# Minibinder design against guanyl-specific ribonuclease Sa

The target is bacterial guanyl-specific ribonuclease Sa.

Target sequence: MKLITKGFSLLLSSLTLIGLSPLAEGKATFQPITEETGTTITAQRQMSTLPINQLPREAQITINLIYKGGPFPYRQDGTIFRNREKRLPPAPVGYYREYTVPTPGSPNRGARRLVTGQGNEIYYTGDHYRSFVRVQ

Starting binder: QRDRSREAVEAALETARQIVNLLERARDDDPEEFEVIFELALEKMRSLFSRVYDDPGDVSEDDYSKLAQQYFRLLDFREEYKSQ

Computed backbone of the complex, before any changes:
Amino acid sequence: MKLITKGFSLLLSSLTLIGLSPLAEGKATFQPITEETGTTITAQRQMSTLPINQLPREAQITINLIYKGGPFPYRQDGTIFRNREKRLPPAPVGYYREYTVPTPGSPNRGARRLVTGQGNEIYYTGDHYRSFVRVQ
Amino acid sequence: QRDRSREAVEAALETARQIVNLLERARDDDPEEFEVIFELALEKMRSLFSRVYDDPGDVSEDDYSKLAQQYFRLLDFREEYKSQ
């Protein structure tokens, strides 16, 4: 017990030498309620649904971070997703936000993303926005 | 500057690996202390990400991705511990 605590304190001191400062809050939070456009539902009807517990583990962790408001590991996290290729239901600019889902072993951000809508919708892509599943 | 940011990330990657190893041992040997140690480690990692992201210097995308993956391993250890 005491030996592990002493060893851990030394490691924390080493981390402090990196010059840490207070974390900035993540800007990306779930927004409640927005007006529904209701214009195009074809993409939703063609879209598969997947329960949270069947997503990759990293996606489940990212969903929890989104609920807590971060902090997120990537600068791109919480930025506006513009849906330019119209793979998600049509909505005004600013309705969707995107988040990185880390891919273990990848030398870069990888292709996994979550996209949230202001109506508390969650969509997952494993192929860099080429296709989505609705998360339930 | 750039050199300080690069050195800080490299040290943080090594430190993150050591913290994960320490937490794995603490989970087996001293579960009551695990949560205290984990929260301190998580706060330090959050601060590191904010700083490195704002001023990365010449940190490679690969090194940054490894740091992000270690952050997620710490988060995952928390959830595994809670389901104990």
């Amino acid at each position: 017990m005491k030996l592990i605590t002493k060893g851990f304190s030394l490691l924390l001191s080493s981390l402090t030498l990196i010059g840490l400062s207070p974390l900035a809050e993540g800007k990306a939070t779930f927004q409640p309620i927005t007006e529904e456009t209701g214009t195009t539902i074809t993409a939703q009807r063609q879209m598969s649904t997947l329960p949270i517990n069947q997503l990759p583990r990293e996606a489940q962790i990212t969903i929890n971070l989104i609920y807590k408001g971060g902090p997120f590991p990537y600068r791109q996290d919480g930025t506006i997703f513009r849906n330019r290729e119209k793979r998600l239901p049509p909505a005004p600019v600013g309705y969707y936000r995107e988040y990185t889902v880390p891919t273990p072993g990848s030398p870069n951000r990888g292709a996994r993303r979550l996209v949230t809508g202001q109506g508390n919708e969650i969509y997952y892509t494993g192929d860099h926005y080429r296709s989505f599943v609705r998360v339930q | 500057q750039r050199d300080r940011s690069r050195e800080a990330v490299e040290a943080a990657l090594e430190t993150a690996r050591q913290i994960v190893n320490l937490l794995e041992r603490a989970r087996d040997d001293d579960p009551e202390e695990f949560e205290v140690i984990f929260e301190l480690a998580l706060e330090k990692m959050r601060s590191l990400f904010s700083r490195v992201y704002d001023d990365p210097g010449d940190v490679s995308e690969d090194d940054y991705s490894k740091l992000a993956q270690q952050y997620f391993r710490l988060l995952d250890f928390r959830e595994e511990y809670k389901s104990q």

All structures and binding effects described here are computed predictions, not measurements.

## Helix 3 and the target's Ile61–Arg75 stretch

The first candidate combines Glu43→Gly and Leu48→His in binder helix 2 with Leu75→Gln in helix 3. Only Leu75 has steady target contacts, resting against Ile61 and Leu65. Introducing these mutations sharply lowers predicted affinity, and no reliable binding mode emerges. A polar amide probably suits that hydrophobic patch poorly, though the other mutations could also disturb the fold.

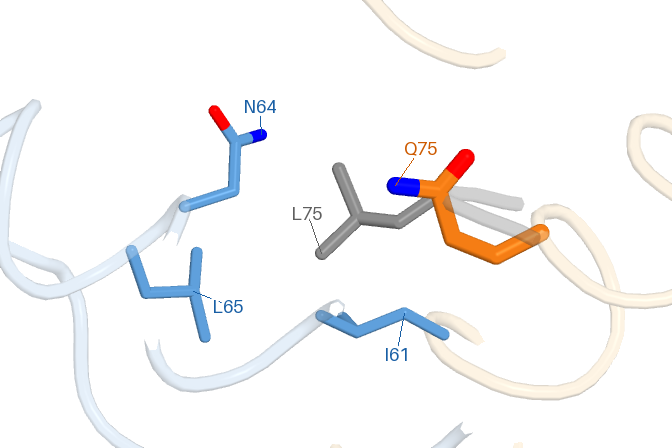
Leu75→Gln beside target Ile61, Asn64 and Leu65, with the old side chain gray, the new one orange and target residues blue. The close-ups each come from a single predicted structure, whose polar contacts are dashed; a bond that most other predictions lack is treated as absent in the text.

Next come Ser65→Asn, Ala68→Gly and Gln70→Tyr, all in helix 3. Ser65 hydrogen-bonds to the backbone of target Asn108, Ala68 lies against target Pro73 and Tyr74, and Gln70 has no lasting contact. This variant is predicted to engage the target far more strongly and becomes the working design.

Asn65 now meets target Tyr74 and hydrogen-bonds to the Arg75 backbone, Gly68 only grazes Pro73, and Tyr70 stays off the interface. The binder shifts: its Phe49 gains target Pro71 and Phe72, its Tyr53 trades Tyr74 and Arg75 for Pro71, and its Arg46 leaves Pro71. A better fit around this loop may explain the gain, but no single mutation can be credited.

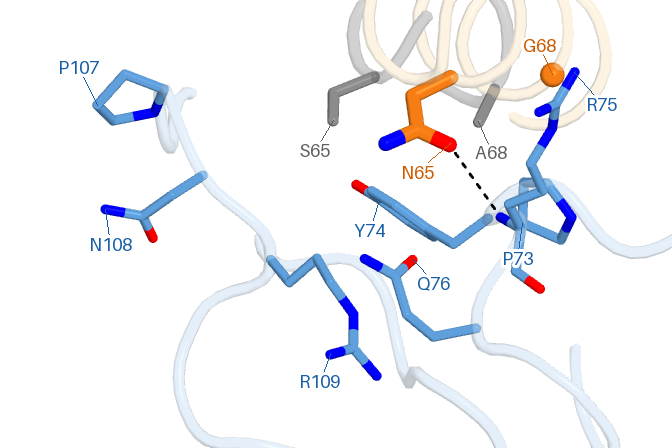
Ser65→Asn and Ala68→Gly with target Pro73 to Gln76 and Pro107 to Arg109.

Tyr64→Glu replaces a helix 3 ring that lies against target Tyr74 and Arg75 and hydrogen-bonds to the Phe72 backbone. In the model, it severely impairs binding. Glu64 keeps both neighbors but bonds to the Arg75 backbone instead, and as the binder shifts, its Phe49 and Tyr53 lose target Phe72. The ring's broad surface seems to matter more than an opposite charge near the arginine.

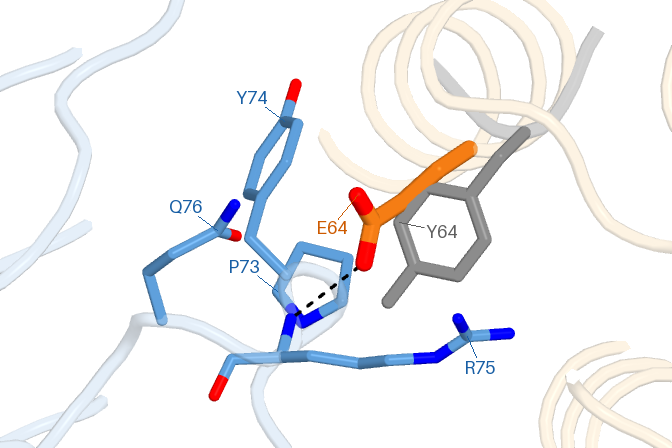
Tyr64→Glu near target Pro73, Tyr74, Arg75 and Gln76, with the old binder overlaid on the new pose.

## The connecting loop and helix 2

Val59→Gln alters the loop before helix 3, where the valine's backbone hydrogen-bonds to target Arg75. Introducing it greatly lowers predicted affinity. That bond survives, but the binder moves and its Ile37 loses target Phe8. The local contacts do not explain the loss; valine may help shape the loop.

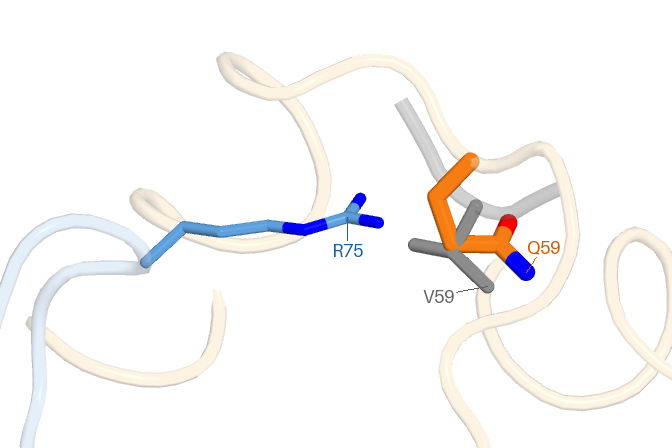
Val59→Gln beside target Arg75.

Arg46→Glu reverses a helix 2 charge that no longer has a steady target partner. The variant is predicted to bind more strongly and becomes the working design. Glu46 has no steady partner either, so contacts cannot account for the gain, though longer-range electrostatics might.

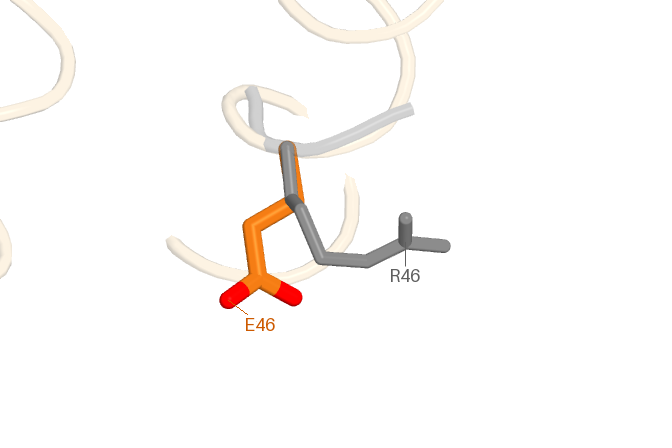
Arg46→Glu, with the old binder overlaid on the new pose and no target residue close enough to draw.

The next candidate carries Ile37→Leu and Glu43→Leu in helix 2, plus Tyr71→Glu in helix 3. Ile37 touches target Phe8, Tyr71 covers target Pro71, and Glu43 has no regular contact. As modeled, the combination badly impairs binding and leaves the binder's placement uncertain. Exchanging a ring for a charge beside proline is a plausible cause, untested on its own.

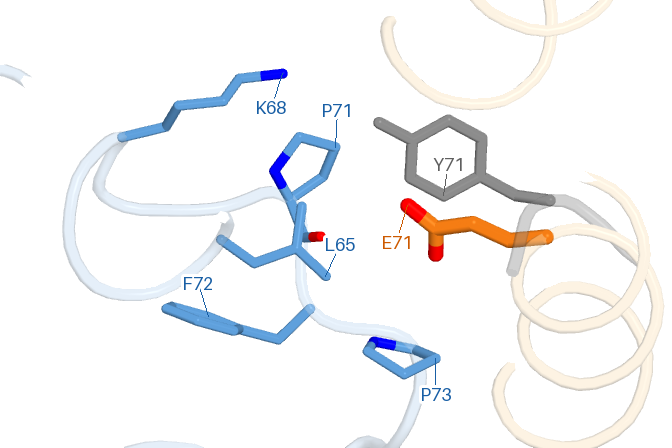
Tyr71→Glu near target Leu65, Lys68 and Pro71 to Pro73, with the variant overlaid on the earlier pose.

## Around target Arg57 and Pro71–Pro73

Glu80→Asp shortens a helix 3 side chain that just brushes target Arg57. Introducing it lowers predicted affinity. Asp80 forms a salt bridge with Arg57, and in the shifted complex binder Glu46 pairs with target Lys68. These contacts do not explain the decline, although aspartate's weaker preference for helices could contribute.

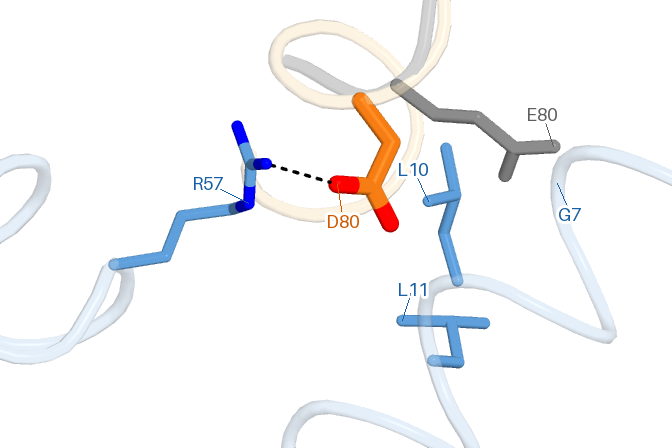
Glu80→Asp with target Gly7, Leu10, Leu11 and Arg57, with the old binder overlaid on the new pose.

Phe49→Asp removes the helix 2 ring that spans target Pro71, Phe72 and Pro73. The variant is predicted to engage the target far less strongly, with no dependable bound arrangement. A small, charged side chain probably cannot cover these nonpolar rings and is costly to bury against them.

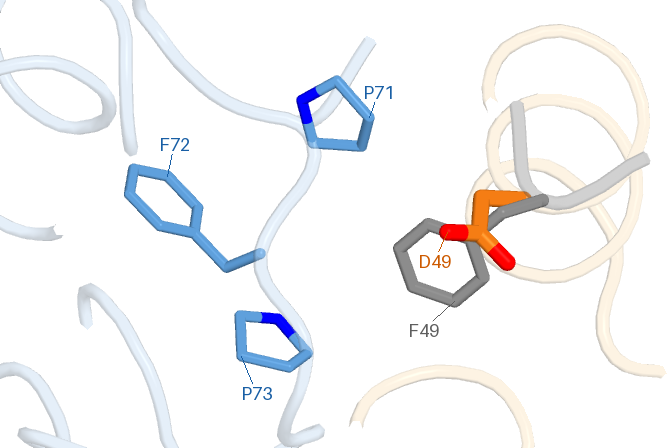
Phe49→Asp beside target Pro71, Phe72 and Pro73.

Ala41→Lys, Tyr64→Glu and Asp76→Ala are tried together. Ala41 in helix 2 touches target Phe8, and Tyr64 lies along target Phe72, Tyr74 and Arg75. Asp76 in helix 3 forms a salt bridge with target Arg57, close to the like-charged Glu58. The modeled effect is a large loss of binding.

The binder docks differently: Lys41 has no steady contact, Ala76 merely skims target Ile61, and Glu64 again bonds to the target's Arg75 backbone. Tyr64→Glu is already very damaging alone, so the other mutations cannot be judged separately.

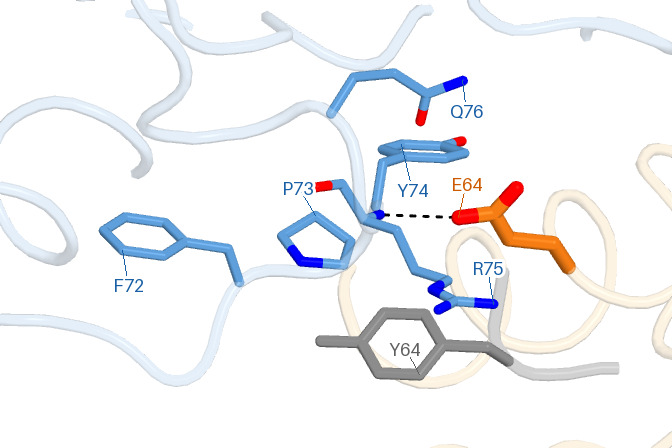
Tyr64→Glu beside target Phe72 through Gln76.

Glu79→Lys reverses a helix 3 charge lying against target Arg57 and Ile61. Introducing it sharply reduces predicted affinity. Lys79 retains both neighbors and adds a hydrogen bond to target Gln60, but the binder shifts and its Ile37 loses target Phe8. Repulsion from Arg57 is a likely cause.

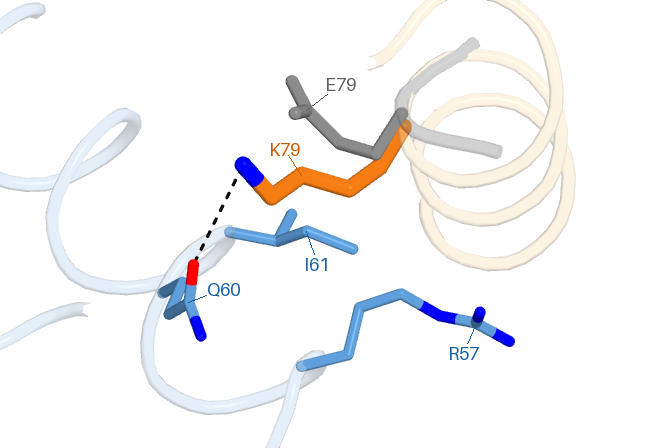
Glu79→Lys with target Arg57, Gln60 and Ile61, with the old binder overlaid on the new pose.

## Along helix 3 and beside target Phe8

Asp62→Ala changes an early helix 3 residue with no persistent target contact. The variant is predicted to bind about as strongly as the working design and is not carried forward. Ala62 also stays clear of the target, suggesting that this side chain contributes little.

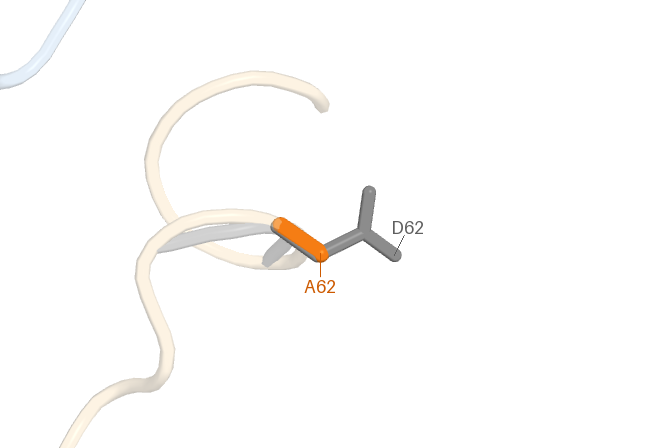
Asp62→Ala, with the old binder overlaid on the new pose and no target residue near enough to show.

Tyr71→Lys, Glu79→Val and Glu80→Asp alter the helix 3 residues that respectively cover target Pro71, lie against Arg57 and Ile61, and brush Arg57. In the model, they greatly weaken binding. The binder sits differently, with Lys71 touching target Pro73 and bonding to the Phe72 backbone, Val79 grazing Asn64, and Asp80 pairing with Arg57. Losing the ring and Glu79's charge may compound the penalty seen with Asp80 alone.

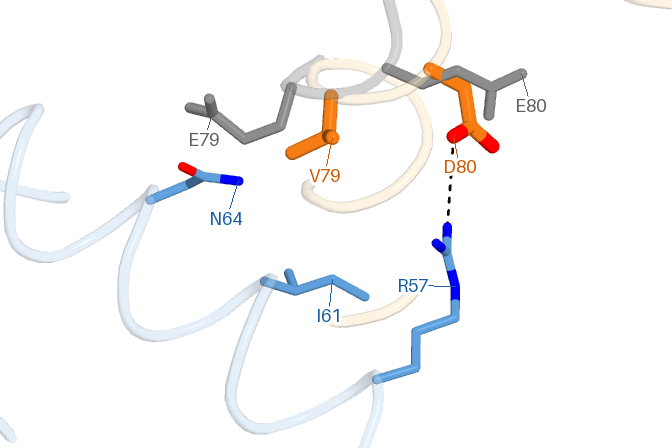
Glu79→Val and Glu80→Asp near target Arg57, Ile61 and Asn64, with the old binder overlaid on the new pose.

Ala41→Met enlarges the small helix 2 residue against target Phe8. Introducing it lowers predicted affinity. Met41 finds no lasting contact, and the binder shifts. Its Glu46 gains target Lys68 and its Tyr64 gains Pro73, but its Asn65, Phe72 and Glu79 lose their holds on target Arg75, Pro73 and Arg57, respectively. Like lysine, methionine may be too long for this spot.

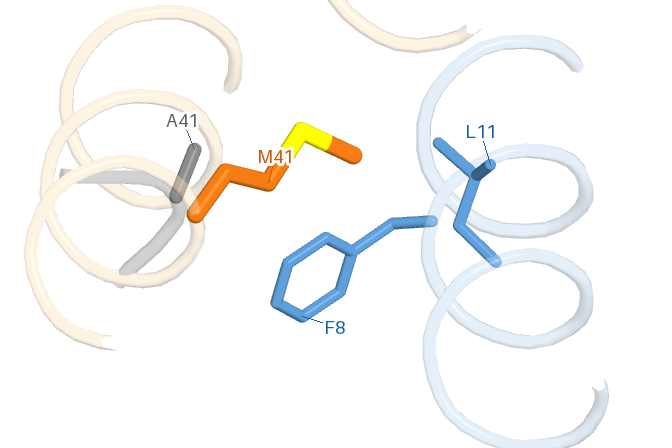
Ala41→Met near target Phe8 and Leu11, with the old binder overlaid on the new pose.

## The target's Tyr74–Gln76 segment

This candidate joins Val36→Ala in helix 2 with Glu61→His and Leu75→Glu in helix 3. Val36 has no steady target contact, Glu61 touches target Arg75 and hydrogen-bonds to Gln76, and Leu75 rests against target Ile61 and Leu65. The variant is predicted to bind far less strongly, and its position is unresolved. Removing an acid beside arginine and putting one on a hydrophobic patch could each contribute.

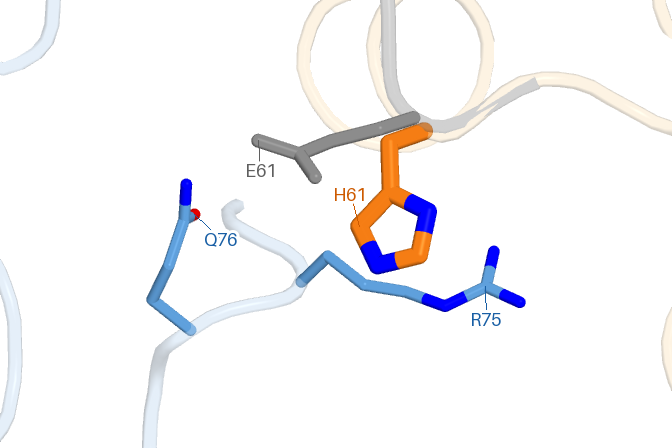
Glu61→His beside target Arg75 and Gln76, with the variant overlaid on the earlier pose.

Tyr64→Asn puts a short amide in place of the ring lying along target Phe72, Tyr74 and Arg75. Modeled binding falls steeply, and no credible complex forms. Since neutral asparagine and charged glutamate both do poorly, the missing aromatic surface is the likelier explanation than charge.

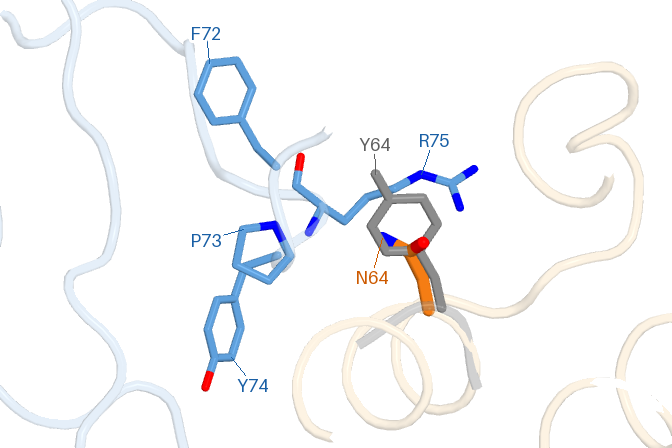
Tyr64→Asn with target Phe72 through Arg75, with the variant overlaid on the earlier pose.

Glu39→Val in helix 2 accompanies Asn65→Gln and Lys82→Asn in helix 3. Only Asn65 holds the target steadily, through Tyr74 and the Arg75 backbone. Introducing the set greatly lowers predicted affinity and leaves no trustworthy placement. Glutamine's extra length may spoil the hydrogen bond, but the other mutations could also weaken the helices.

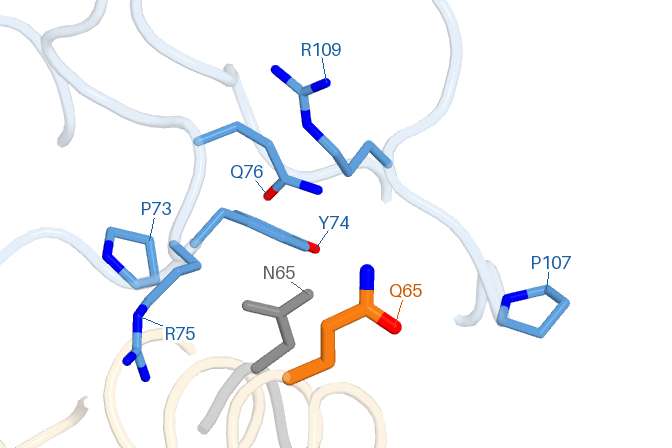
Asn65→Gln near target Pro73 to Gln76, Pro107 and Arg109, with the variant overlaid on the earlier pose.

## What the predictions favor

The best design carries Arg46→Glu, Ser65→Asn, Ala68→Gly and Gln70→Tyr. It is predicted to bind far better than the starting binder, with a confidently modeled interface.

Final binder: QRDRSREAVEAALETARQIVNLLERARDDDPEEFEVIFELALEKMESLFSRVYDDPGDVSEDDYNKLGQYYFRLLDFREEYKSQ

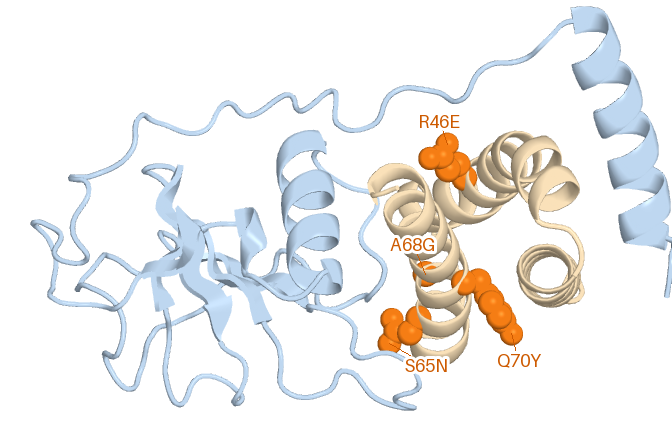
The final complex, with the target pale blue, the binder pale orange and side chains that differ from the start as orange spheres.

The predictions favor aromatic coverage of the target's Pro71–Arg75 loop. Binder Phe49 and Tyr64 have the clearest support, with Tyr53 and Tyr71 alongside. Binder Asn65, introduced with Gly68 and Tyr70, bonds to that loop's backbone, while binder Glu61 meets target Arg75 and Gln76.

Target Ile61 and Leu65 appear to want hydrophobic partners, supplied by binder Phe72 and Leu75, although neither is tested alone. Target Phe8 sits against binder Leu22, Ile37 and Ala41, and position 41 is best kept small. Near target Arg57, the models favor keeping the binder's acidic Asp76, Glu79 and Glu80. They also prefer Glu to Arg at binder position 46 and Val to Gln at 59, while position 62 tolerates alanine.

The changes to avoid are polar replacements for the interface rings or Leu75, and a positive charge beside target Arg57. An added salt bridge or hydrogen bond is not enough on its own, since several candidates gain one and still lose predicted affinity as the binder shifts.